Designing a minibinder against an Arf-GAP domain

The target is an Arf-GAP domain-containing protein from a bilaterian animal, possibly just one domain of it. The site of interest spans its N-terminal region and a neighboring surface of helices, strands and loops.

Target sequence: FSESALEGVGNGWTVTGAKRKQEEKHLKMLREMTSLPPNRKCFDCDQRGPTYANMTVGSFVCTTCSGILRGLNPPHRVKSISMTTFTQQEIEFLQKHSNEVCKHIWLGLYDDKSSVVPDFREPQKVKEFLQEKYEKKRW

Starting binder, 88 residues: PPPLSKKDKKEVEKAIRKILKYLKKPSSKKAKKVAKIARKIAKNADNEKLRAIAKDFLNEYDQAKRENDEKALYNSMYKFAKILIRMQ

All structures and binding outcomes here are computed from models of the two proteins together, and none is measured. Each step is compared with the working design, the best so far, and only replacements that improve on it are carried forward.

What happens with L20F in the binder's first helix and Y74H in its fourth?

Prediction: The modelled interaction gets stronger, and both replacements are kept. The starting binder has no reliable placement on the target. Now F20 rests against the target's F1, A5, L6 and V9, a nonpolar patch suited to an aromatic ring, while H74 lies against target G10 and W13 and hydrogen-bonds to the G10 backbone. Neither replacement can be credited alone.

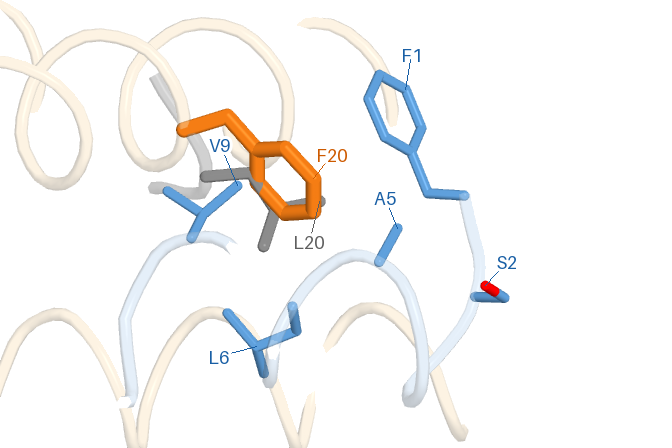
L20F beside target F1, A5, L6 and V9, with the old side chain gray, the new one orange and target residues blue. Only one of the repeated predictions is pictured each time, with dashes for its possible hydrogen bonds; only those that persist from model to model count as bonds in the text.

How does the binder respond to E67Y in helix 3 together with E70I in helix 4?

Prediction: The pair is predicted to weaken binding. Binder E67 forms salt bridges with target R77 and K79, despite the like charge of target E90 nearby, and binder E70 lies against target W13. With both acids replaced, the model finds no dependable docking. Lost charge pairing may contribute, but the two effects cannot be separated.

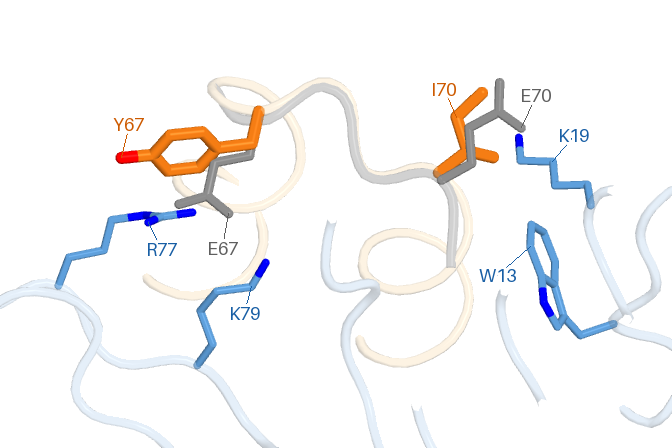
E67Y and E70I with target W13, K19, R77 and K79.

What does E67L do on its own?

Prediction: The modelled interaction gets weaker, and the binder's placement becomes uncertain. Leucine, like tyrosine, has no negative charge to offer target R77 and K79, which suggests that the acid helps hold the binder in its current orientation.

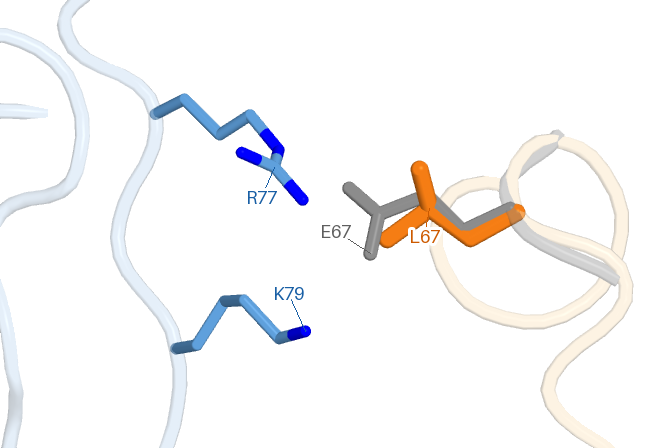
E67L with target R77 and K79.

What follows from K82I in helix 4?

Prediction: Binding is predicted to weaken sharply. Binder K82 rests against target L6, which might seem a good partner for isoleucine, yet the variant has no convincing bound arrangement. Perhaps this spot needs lysine's flexible chain and charged tip, since the target's acidic E3 is nearby.

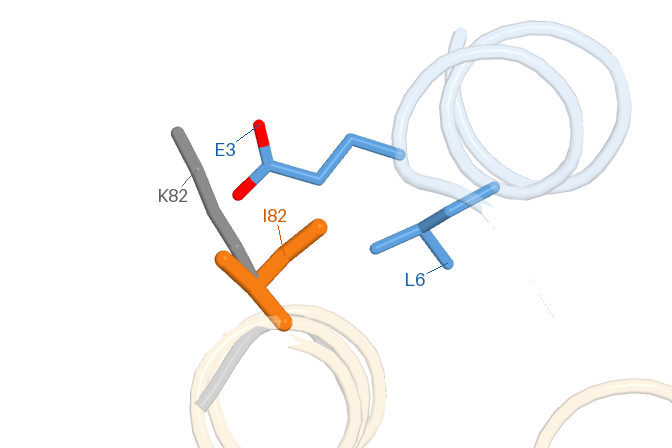
K82I with target E3 and L6.

How does S76I, also in helix 4, fare?

Prediction: It is predicted to strengthen binding and joins the working design. Serine makes no lasting contact here and isoleucine only grazes target M83, but the whole binder shifts. Its D56 and E60 gain hydrogen bonds to target T63 and Y52, respectively, and its F57 settles against target M83.

In exchange, binder L23 leaves target G10, binder Q63 loses its hydrogen bond to the target V78 backbone, and binder E67 gives up its salt bridge to target R77. The benefit probably comes from this repositioning more than from isoleucine's own contact.

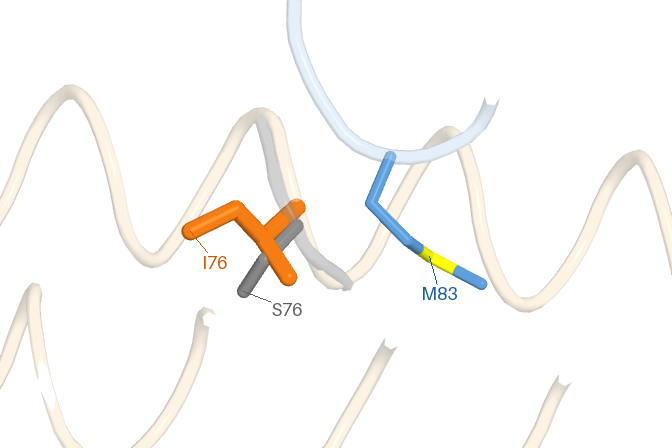
S76I with target M83.

What is the effect of N59Q in helix 3?

Prediction: The modelled interaction gets stronger, so Q59 stays. Asparagine only brushes target Y52, T63 and R70. Glutamine, one carbon longer, hydrogen-bonds to target Y52, S66 and the backbone of T63, so the extra reach appears to bring the amide within range of this polar patch. Binder D56 also comes to lie against target Y52, although packing on target G10, M83 and T84 loosens elsewhere.

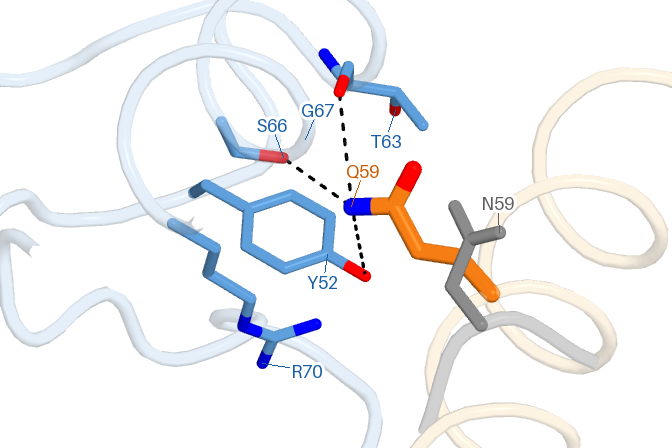
N59Q with target Y52, T63, S66, G67 and R70.

What about E13L in helix 1?

Prediction: Predicted binding is essentially unchanged, and E13 remains. Both side chains lie against target F1. Glutamate's carbon stem may already supply what packing this position can offer.

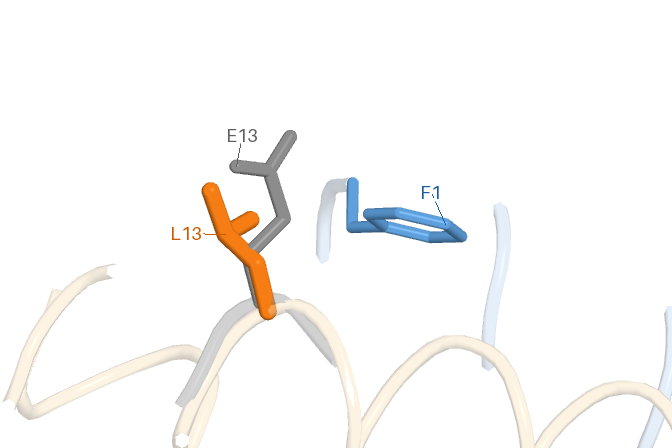
E13L with target F1.

Where does D56Y in helix 3 lead?

Prediction: The modelled interaction gets much weaker. Binder D56 packs against target Y52 and hydrogen-bonds to target T63, whereas tyrosine hydrogen-bonds to Y52 instead. Binder Q59 loses its bonds to target Y52 and S66, and binder F57 leaves target M83. Binder Q63 and E67 pick up contacts with target R70, V78 and R77, apparently without compensating. The large ring probably crowds a polar network that accommodates a short acid.

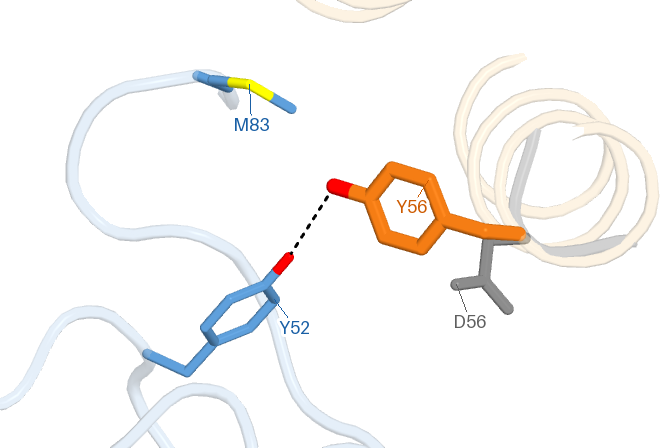
D56Y with target Y52 and M83.

What comes of R86K near the end of helix 4?

Prediction: This replacement is predicted to weaken binding. Arginine forms salt bridges with target E3 and E24, while lysine keeps its hold on E3 only. Elsewhere, binder H74 regains target G10 and binder K71 loses target W13. Arginine's longer reach and broad charged group seem better suited to spanning the two acids.

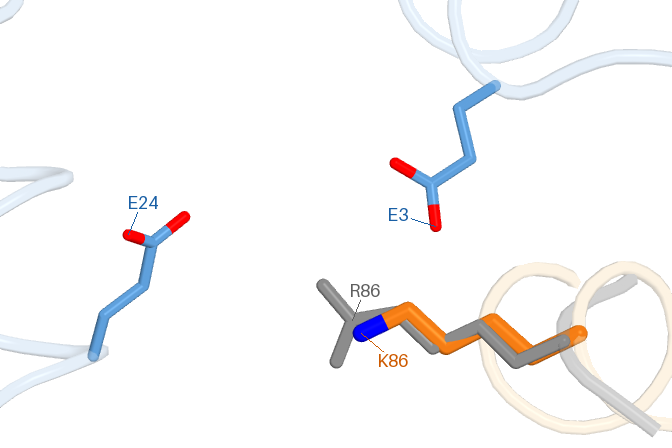
R86K with target E3 and E24.

How does R17L in helix 1 turn out?

Prediction: A large weakening of binding is predicted. Binder R17 lies against target F1, and with leucine there the model cannot place the binder with confidence. Arginine can lay its long chain and flat charged group along an aromatic ring, which may matter, though this contact hardly explains so large an effect.

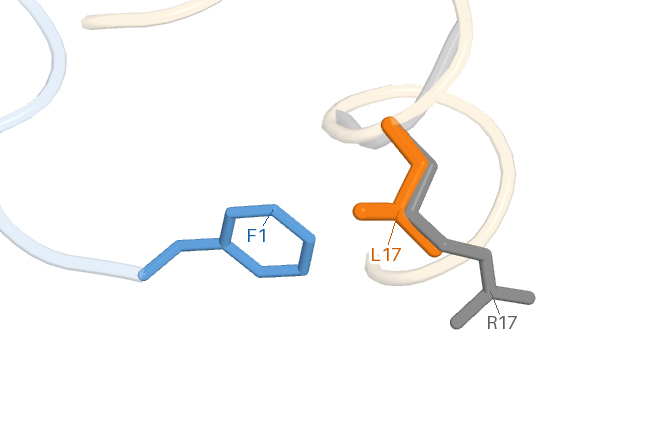
R17L with target F1.

What does I76N do in helix 4?

Prediction: The modelled interaction becomes far weaker. Either side chain only skims target M83, while binder E60 gains contact with target T84 and binder E13 loses target F1. These small changes do not explain the result. Since isoleucine outperforms both serine and asparagine, nonpolar bulk here may support the binder's own helix packing.

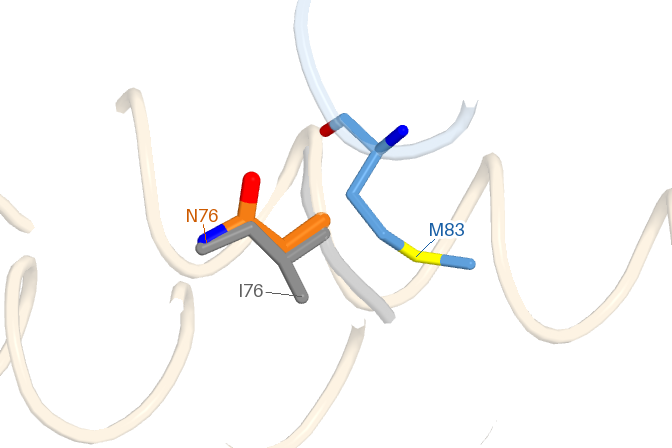
I76N with target M83.

And K71R, early in helix 4?

Prediction: Binding is predicted to weaken greatly. Both residues are positive and both rest against target W13. Binder Q63 loses its packing against target R70, but the contacts give no clear reason for a drop this large.

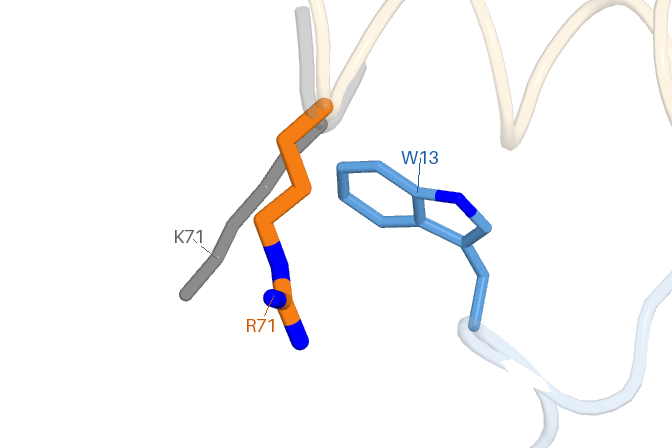
K71R with target W13.

What happens with R86P in helix 4?

Prediction: The modelled interaction gets much weaker. Proline keeps no stable contact with the target, giving up arginine's salt bridges to target E3 and E24, and it may also distort the helix end. Binder K82 pairs with target E3 instead, and packing on target M83 and T84 increases, without rescuing the design. The order of arginine, lysine and proline follows how well each engages the acids.

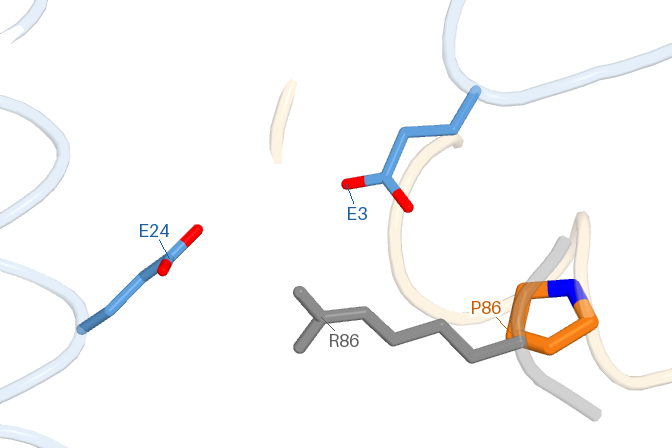
R86P with target E3 and E24.

How do F20I in helix 1 and K71E in helix 4 fare together?

Prediction: They are predicted to weaken binding substantially. Binder F20 covers target F1, A5 and L6, but isoleucine reaches only F1. Binder E71 still lies against target W13 despite its reversed charge. Binder I85 and Q88 gain contacts at the target's N-terminus, while binder Q63 leaves target R70. Either replacement, or both, could be responsible.

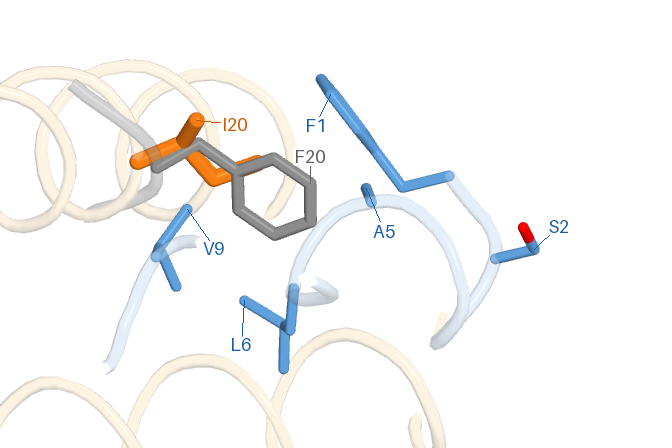
F20I with target F1, A5, L6 and V9.

What does F20E do alone?

Prediction: The modelled interaction stays about the same, and F20 is retained. Glutamate also touches only target F1, and binder E13 and R17 lose that ring. Binder I85 moves from target S2 to E3, and binder K82 gains a salt bridge to target E7, which may compensate. The aromatic ring at binder position 20 thus looks dispensable. That casts suspicion on K71E in the previous step, without proving it responsible.

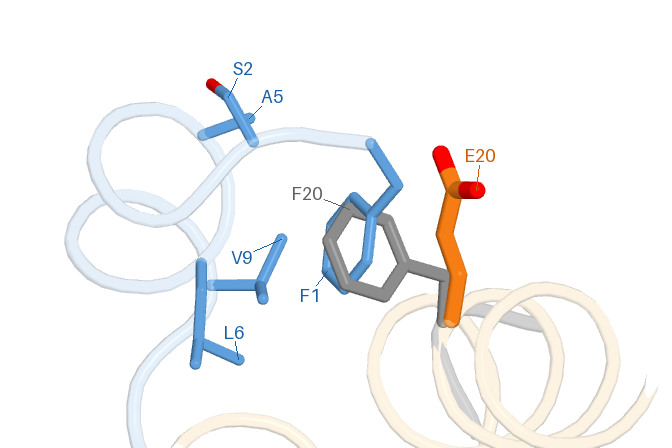
F20E with target F1, A5, L6 and V9.

What results from I53L in helix 3?

Prediction: It is predicted to weaken binding. Isoleucine lightly touches target S82 and M83, whereas leucine packs more fully against M83. The added contact does not account for the loss, and the different branching may fit less well within the binder.

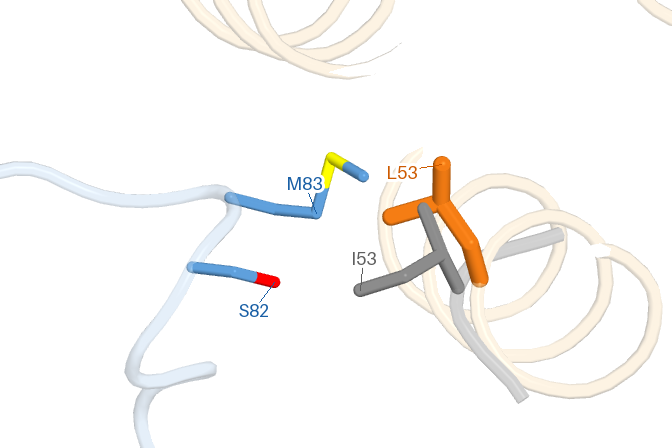
I53L with target S82 and M83.

How does the design respond to E60W in helix 3?

Prediction: The modelled interaction weakens sharply, leaving no trustworthy placement. Binder E60 hydrogen-bonds to target Y52, forms a salt bridge with target R70, and fits against target Y52, S80 and M83. Tryptophan cannot supply the charge and is probably too bulky for the space.

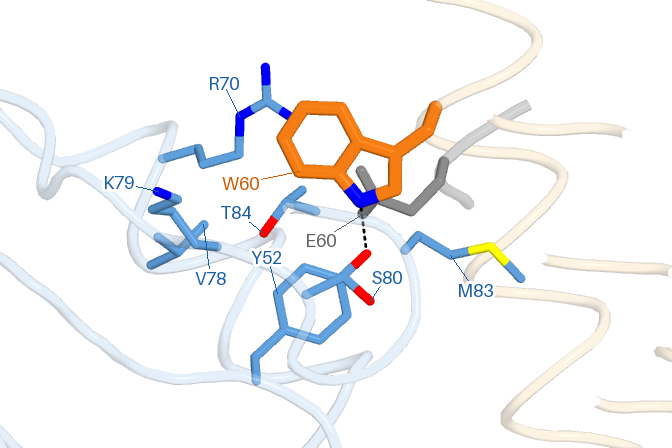
E60W with target Y52, R70, S80 and M83.

What is the effect of A64S in helix 3?

Prediction: Binding is predicted to strengthen, and S64 enters the working design. Neither residue makes sustained contact with the target. However, binder D56 gains a hydrogen bond to target T51 and packing against target T63, and binder N75 gains a hydrogen bond to target R20. The effect seems indirect, perhaps a small adjustment in how the helices sit.

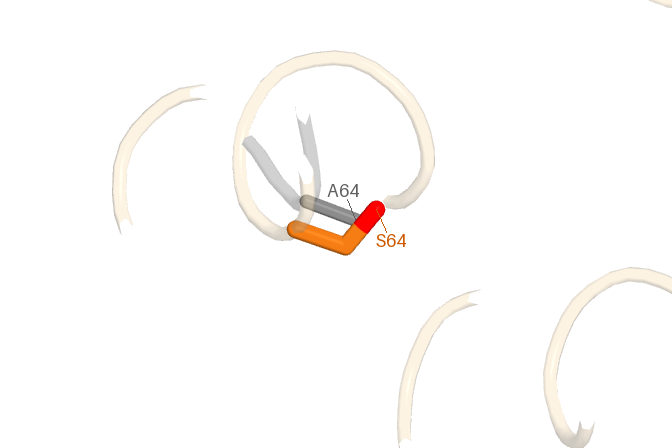
A64S, with no target residue close enough to be drawn.

What about N75Y in helix 4?

Prediction: The modelled interaction gets weaker. Asparagine hydrogen-bonds to target R20 and T85, while tyrosine bonds to target E23 and lies against target T84 and T85. Binder Y78 moves from target G10 and R20 toward E7, binder K82 gains target E3, and binder F57 leaves target M83. The bigger side chain appears to displace useful contacts as it makes its own.

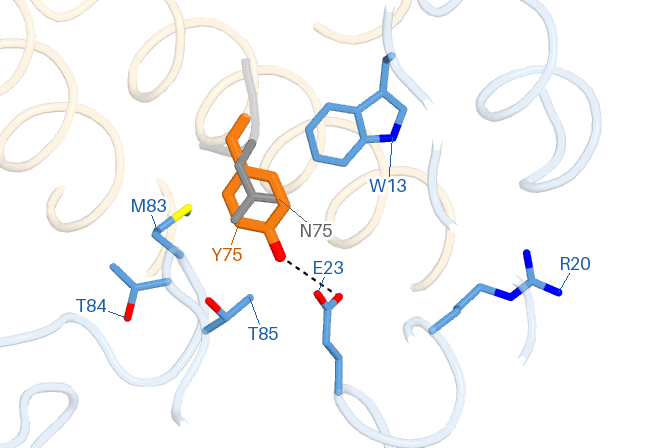
N75Y with target W13, R20, E23, M83, T84 and T85.

The best design overall carries L20F, N59Q, A64S, Y74H and S76I. It has a confidently modelled interface and is predicted to bind far more strongly than the start.

Final sequence: PPPLSKKDKKEVEKAIRKIFKYLKKPSSKKAKKVAKIARKIAKNADNEKLRAIAKDFLQEYDQSKRENDEKALHNIMYKFAKILIRMQ

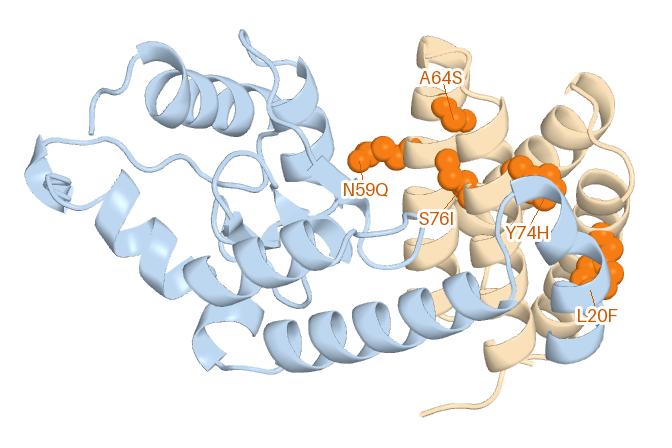
The whole final complex, with the target pale blue, the binder pale orange and side chains that differ from the start as orange spheres.

What does this target want from a binder? The predictions favor compact polar side chains on helix 3, facing target T51, Y52, T63, S66 and R70: a short acid at binder position 56, glutamine at 59 and glutamate at 60. On helix 4, they favor a small amide at 75 for target R20 and T85, lysine at 82 for target L6 and E24, and arginine at 86 to span target E3 and E24.

Nonpolar packing completes the modelled interface. Binder F57, F80 and I83 gather around target M83, and binder F20, Y78, A81 and I85 cover the N-terminal patch around target L6, with binder H74 beside target W13. Binder positions 13 and 20 tolerate some change. The predictions also favor keeping binder R17, I53, S64, E67, K71 and I76, although the final contacts explain these preferences poorly.

They disfavor large aromatics at binder positions 56, 60 and 75, nonpolar replacements for the charges at 17, 67 and 82, small polar residues at 76, and lysine or proline at 86.